User: The residue that stands out on this target's surface is an arginine, the only basic side chain in a patch crowded with acids. The target is a BolA family transcriptional regulator from unclassified Leptospira, and the binder is a nanobody. Here are the two chains, each numbered sequentially from its first residue.

Target: MRTTRIKNLLTDNFSPSKMEIIDFTNEHRGHSGQDGSDETHIRLHIGGEVFEDLTLLESHRRIQDCLKAEFASGLHALEIHILK
Starting nanobody: QVQLVESGGGLVQVGGSLRLSCVVSGSFSRITLMGWYRQAPGKRREMVADIYNGGLTYYAGSVKGRFTISRDNAKKTSYLQMNNVKPEDTGVYYCRLLSGGSYWGQGTQVTVSS

Which contacts does the starting design make?

Expert: Nothing here has been measured in a lab: the structures are computed, and each effect is called from how a structure prediction model rates the interface. In that model, the arginine is the target's R62. The binder's D50 forms a salt bridge with it, while Y52 and Y58 pack on it and hydrogen-bond to it. L56 packs on the target's N13 and C66. From CDR3, R96 pairs with the target's D53, L98 packs on E49 and V50, and the backbones of G100 and G101 hydrogen-bond to E49.

User: Start with Y52L/G100S. Y52 packs on the target's N13, F14, V50 and R62 and hydrogen-bonds to R62; G100 makes a backbone hydrogen bond to E49. Does the variant retain less affinity for the target than the running best, which is still the starting design?

Expert: Yes, it is predicted to retain less. L52 keeps only the packing on N13, S100 has no steady contact, and the whole pose shifts. Leucine lacks tyrosine's ring and hydroxyl, which may matter, but the two mutations can't be separated here. The starting design stays the running best.

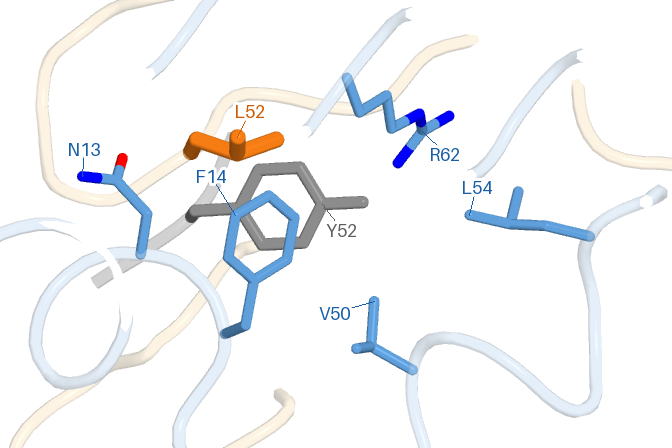
Close-up of Y52L, with the old side chain gray, the new one orange and target residues N13, F14, V50, L54 and R62 blue. Here and below, any dashes link polar atoms that lie close in one sampled model; a bond that most other predictions lack is treated as absent in the text.

User: Next is N53Q/G55P. N53 lies close to the target's D12 and N13, and G55 close to N13, both with only slight contact. Is the variant expected to bind more tightly or more loosely than the running best?

Expert: More loosely, by the prediction. Q53 and P55 touch the target as lightly as before, and neighboring G54 even gains a backbone hydrogen bond to N13. The contacts don't explain the loss, and the running best is unchanged.

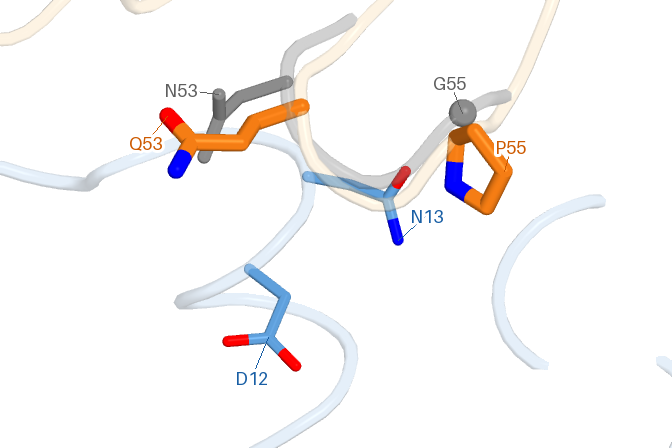
Close-up of N53Q and G55P beside target residues D12 and N13.

User: Y52F takes only the hydroxyl off Y52, the residue that packs on N13, F14, V50 and R62 and hydrogen-bonds to R62. How would you rate it as a modification to the binder's binding?

Expert: Harmful, most likely, according to the model. F52 keeps all four packing contacts but loses the hydrogen bond to R62. That polar link probably matters in its own right. Y52 stays.

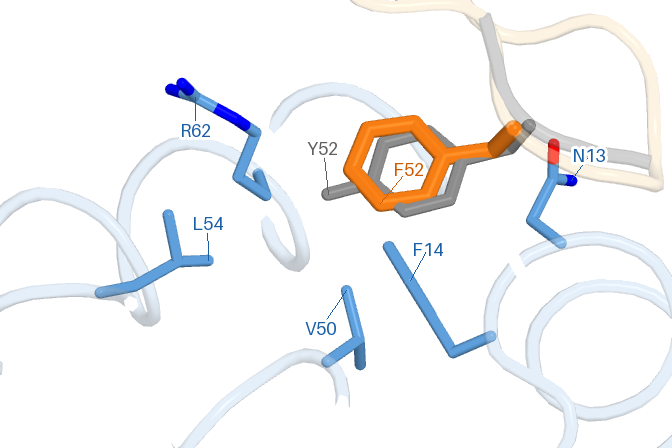
Close-up of Y52F with target residues N13, F14, V50, L54 and R62.

User: This step is G54R. G54 has no side chain, and its backbone hydrogen-bonds with the backbone of the target's D12. What does the mutation do to the strength of the complex?

Expert: It weakens it greatly, in the prediction. The model no longer places the binder reliably, so no new contacts can be read. A long side chain probably crowds a spot that held none, even though an acid is nearby. G54 is kept.

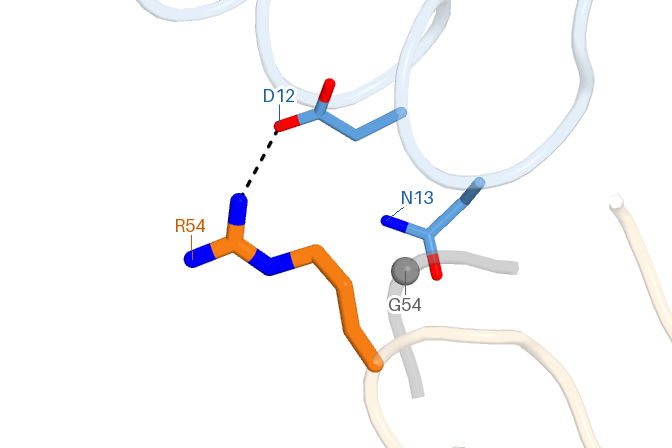
Close-up of G54R with target residues D12 and N13.

User: Now L56I. L56 packs on the target's N13 and C66, and its backbone hydrogen-bonds to N13. Would isoleucine help or hurt the interaction?

Expert: Hurt, and badly, the model predicts. It gives no dependable placement for I56. Isoleucine is just as greasy and about as large, so the likely issue is its different, branched shape. L56 remains in the running best.

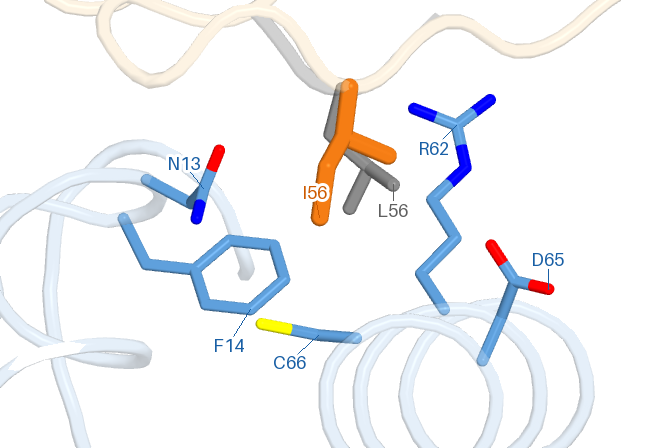
Close-up of L56I with target residues N13, F14, R62, D65 and C66.

User: R30K keeps the positive charge at a CDR1 position where R30 hydrogen-bonds to the target's S15. Does the variant retain less affinity than the running best?

Expert: No, it is predicted to retain about the same. K30 only grazes S15 and the hydrogen bond is gone, so that bond probably contributes little. With no gain, R30 stays.

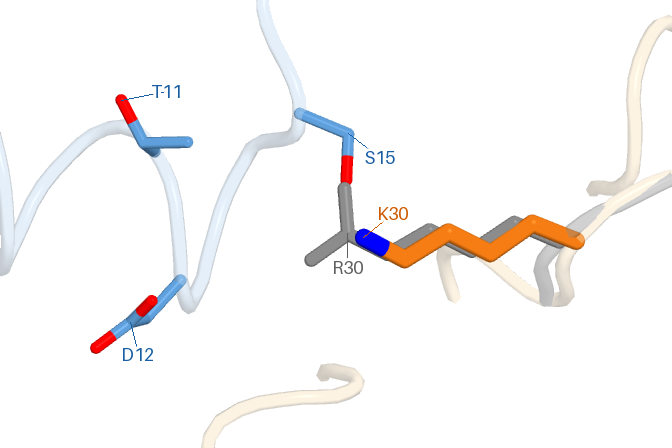
Close-up of R30K with target residues T11, D12 and S15.

User: Take L56I/R96L. L56 has the packing and backbone bond already described, and R96 forms a salt bridge with the target's D53. Would this variant bind more tightly or more loosely than the running best?

Expert: Much more loosely, by the prediction. Neither new side chain can be placed with confidence. L56I alone is already predicted to be very costly, so this step can't show how much the lost charge at R96 adds. Both original residues stay.

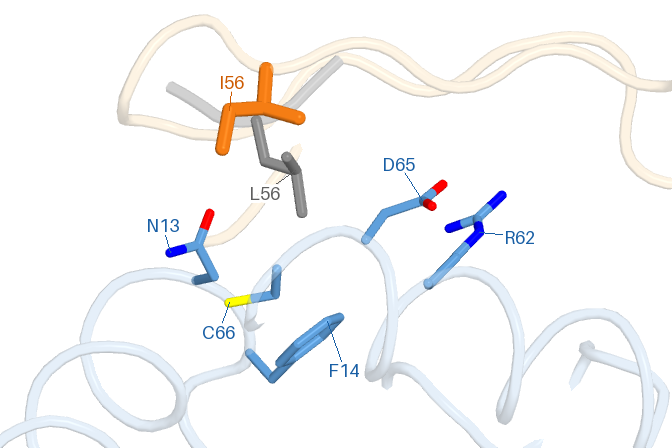
Close-up of L56I, from the variant L56I/R96L, with target residues N13, F14, R62, D65 and C66.

User: S99A trims a small CDR3 side chain that makes only slight contact with the target's E49. How would you rate it?

Expert: Neutral, most likely, in the model's view. A99 brushes E49 just as S99 did. The hydroxyl was making no clear contact, so losing it probably matters little. S99 is retained.

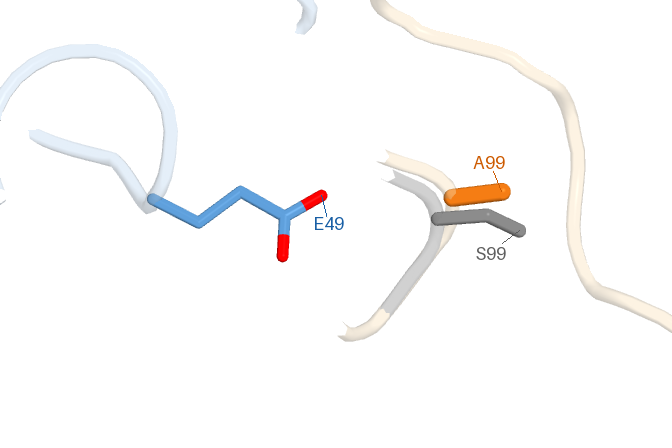
Close-up of S99A with target residue E49.

User: L98Y changes a CDR3 leucine that packs on the target's E49 and V50. What does it do to the strength of the complex?

Expert: It is predicted to weaken it. Y98 keeps that packing and adds a hydrogen bond to D53, and L33 now packs on V50, but L56 loses its backbone hydrogen bond to N13. That loss may be part of the cost, though the contacts don't settle it. L98 stays for now.

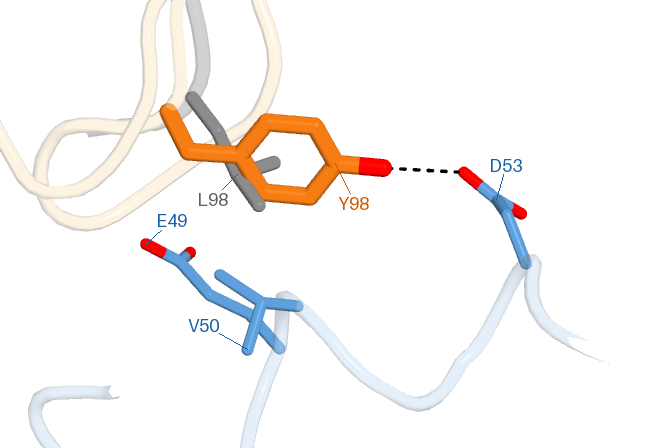
Close-up of L98Y with target residues E49, V50 and D53.

User: T32S/L56I pairs a CDR1 change with the isoleucine seen before. T32 hydrogen-bonds to the target's E49; L56 packs on N13 and C66 and bonds to N13 through its backbone. Would the pair help or hurt?

Expert: Hurt, the prediction says. The pose shifts: S32 now packs on N13 and hydrogen-bonds to D12's backbone, while I56 has no steady contact. Y52 also loses its packing on F14 and V50. The loss of L56's contacts is a likely contributor, but the effect of T32S can't be isolated. The running best doesn't change.

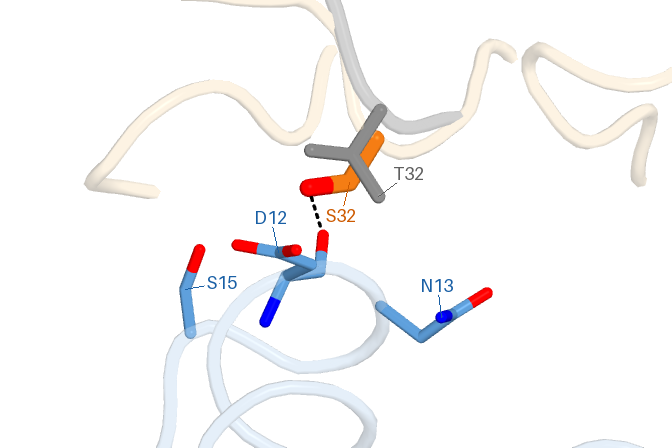
Close-up of T32S, from the variant T32S/L56I, with the old binder laid onto the new pose and target residues D12, N13 and S15.

User: L56Q puts a polar side chain where L56 packs on N13 and C66. Does this variant retain less affinity than the running best?

Expert: Yes, far less, as predicted. Q56 has no trustworthy placement. Glutamine is about as long as leucine but polar, so it probably suits this packing spot poorly. L56 stays.

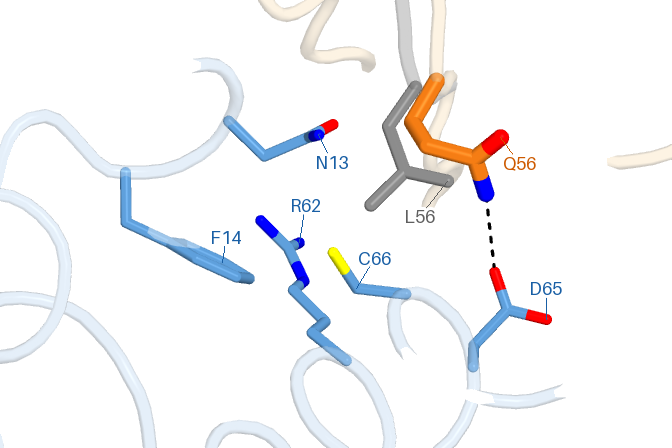
Close-up of L56Q with target residues N13, F14, R62, D65 and C66.

User: D50P/G100L alters D50, the salt-bridge partner of the target's R62, and G100, whose backbone hydrogen-bonds to E49. Tighter or looser than the running best?

Expert: Much looser, in the model's estimate. Neither P50 nor L100 is placed reliably. Proline can't supply the negative charge that faces R62, a plausible cause, though G100L may share the blame. Both mutations are dropped.

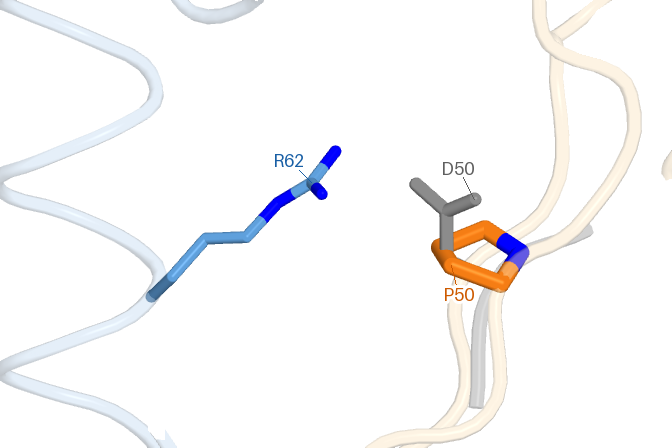
Close-up of D50P, from the variant D50P/G100L, with target residue R62.

User: D50Y changes that aspartate alone, again replacing the partner in the R62 salt bridge. How do you rate it?

Expert: Harmful, most likely, and severely so by the prediction. Y50 has no dependable pose. Tyrosine is neutral, so the charge pairing with R62 is lost, which probably accounts for much of the damage. D50 is kept.

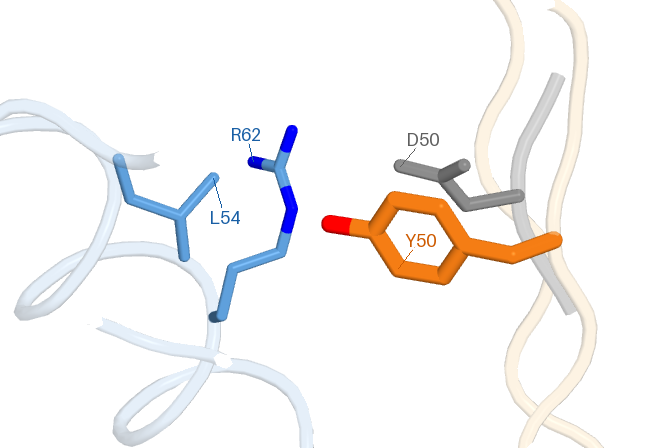
Close-up of D50Y with target residues L54 and R62.

User: G101P changes a CDR3 glycine whose backbone hydrogen-bonds to the target's E49. What happens to the strength of the complex?

Expert: It is predicted to weaken. P101 can't be placed with confidence. Proline is rigid and limits backbone hydrogen bonding, so it probably fits this role badly. G101 stays.

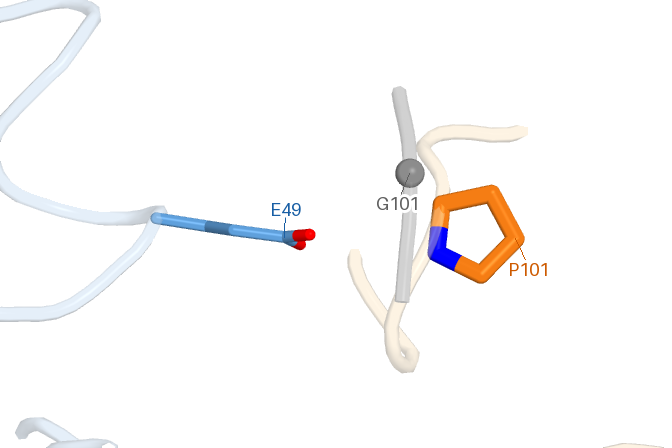
Close-up of G101P with target residue E49.

User: L98R returns to the leucine that packs on E49 and V50, this time with a positive charge. Would it help or hurt?

Expert: Help, according to the model. R98 forms salt bridges with the target's E49, E52 and D53, hydrogen-bonds to E49's backbone and still packs on E49. A positive charge among three acids is the likely reason. L98R is carried forward, and the starting design plus L98R becomes the running best.

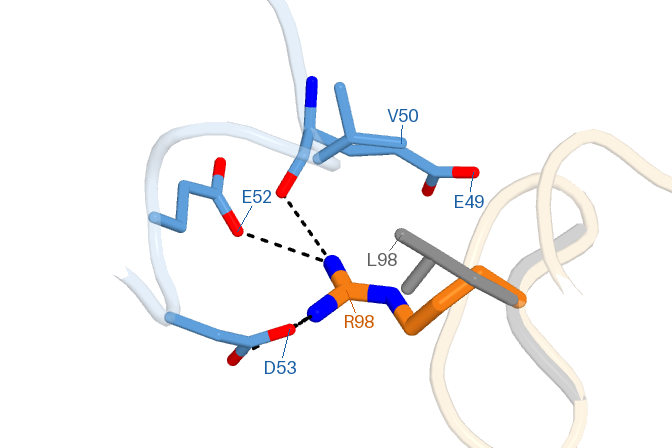
Close-up of L98R with target residues E49, V50, E52 and D53.

User: With R98 in place, G54R is tried again. G54 still has its backbone hydrogen bond with D12. Does this variant retain less affinity than the new running best?

Expert: Yes, far less, by the prediction. Once more the model finds no reliable placement. The added bulk at G54 is again the likely problem, and R98 doesn't rescue it. G54 stays.

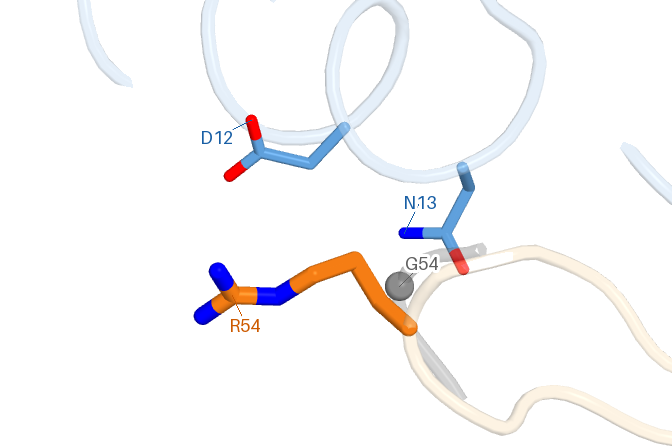
Close-up of G54R, made in the L98R background, with target residues D12 and N13.

User: R98N/G100N replaces R98, with its salt bridges to E49, E52 and D53, and G100, with its backbone bond to E49. Is it tighter or looser than the running best?

Expert: Much looser, the model predicts. N98 just grazes V50 and N100 just grazes E49. T32 also loses its bond to E49, and L56 loses its backbone bond to N13 and its packing on F14. Losing R98's charge probably contributes, but the pair can't be split. R98 and G100 remain.

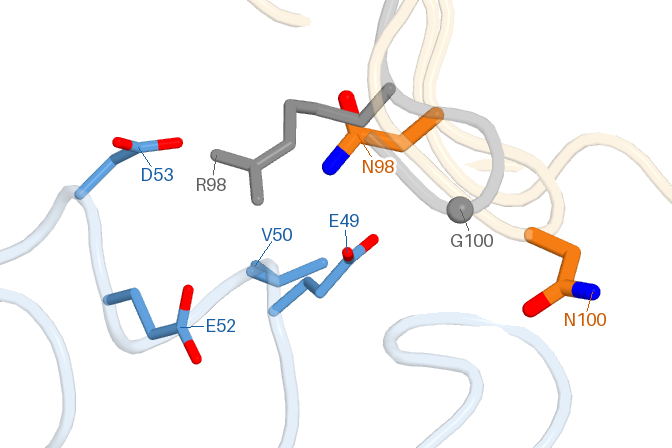
Close-up of R98N and G100N with target residues E49, V50, E52 and D53.

User: Y58I/S99Y comes next. Y58 packs on the target's R62 and D65 and hydrogen-bonds to D65 and to R62's backbone; S99 lightly touches E49. How would you rate the pair?

Expert: Beneficial, most likely, and by a large predicted margin. I58 keeps only the packing on R62, and Y99 touches E49 as lightly as S99 did. T32 swaps its bond to E49 for one to S15 and packs on F14 and V50. Those new contacts may help, but they don't clearly explain so large a gain, and neither mutation can be credited alone. Both are carried forward with L98R.

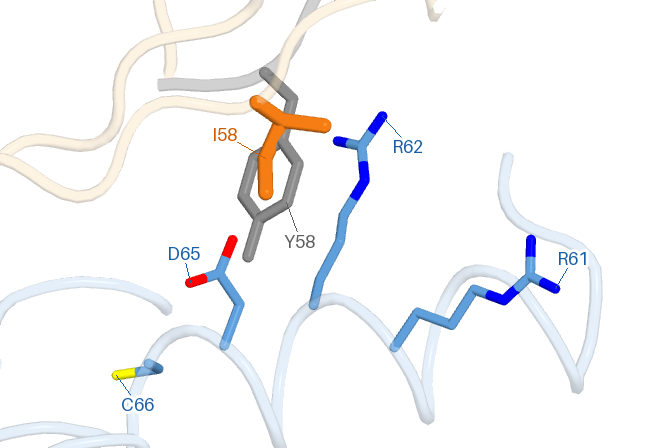
Close-up of Y58I, from the variant Y58I/S99Y, with target residues R61, R62, D65 and C66.

User: Which design is the overall best, then?

Expert: The one carrying L98R/Y58I/S99Y, predicted to be far better than the start. Whether it really binds is unknown.

Final nanobody: QVQLVESGGGLVQVGGSLRLSCVVSGSFSRITLMGWYRQAPGKRREMVADIYNGGLTIYAGSVKGRFTISRDNAKKTSYLQMNNVKPEDTGVYYCRLRYGGSYWGQGTQVTVSS

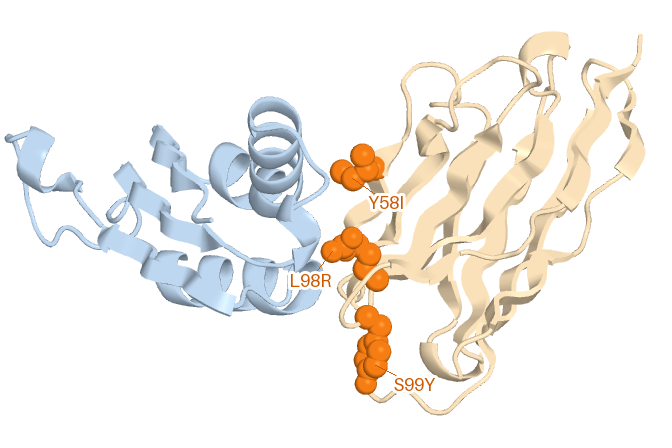
The whole final complex, with the target pale blue, the binder pale orange and the side chains that differ from the start shown as orange spheres.

User: So what does this target want from a binder?

Expert: The predictions favor matching its charges. Facing R62, they favor an acid at position 50 and a tyrosine at 52, whose ring packs while its hydroxyl bonds; phenylalanine keeps the packing and still loses ground. Facing E49, E52 and D53, they favor arginine at 98 over leucine, and leucine over tyrosine. R96 also pairs with D53, but its only replacement came alongside L56I, so its own worth is unproven.

Position 56 wants leucine itself: isoleucine and glutamine both fare badly. Position 54 wants glycine, since arginine fails there in both backgrounds. Glycine is also favored over proline at 101. Glycine at 100 looks sensible for its backbone bond to E49, but every change there came with another mutation.

Positions 30 and 99 tolerate the small changes R30K and S99A. Isoleucine at 58 with tyrosine at 99 is favored as a pair, for reasons the contacts leave open. What to avoid is a neutral residue at 50, a bulky side chain at 54, or a substitute for L56.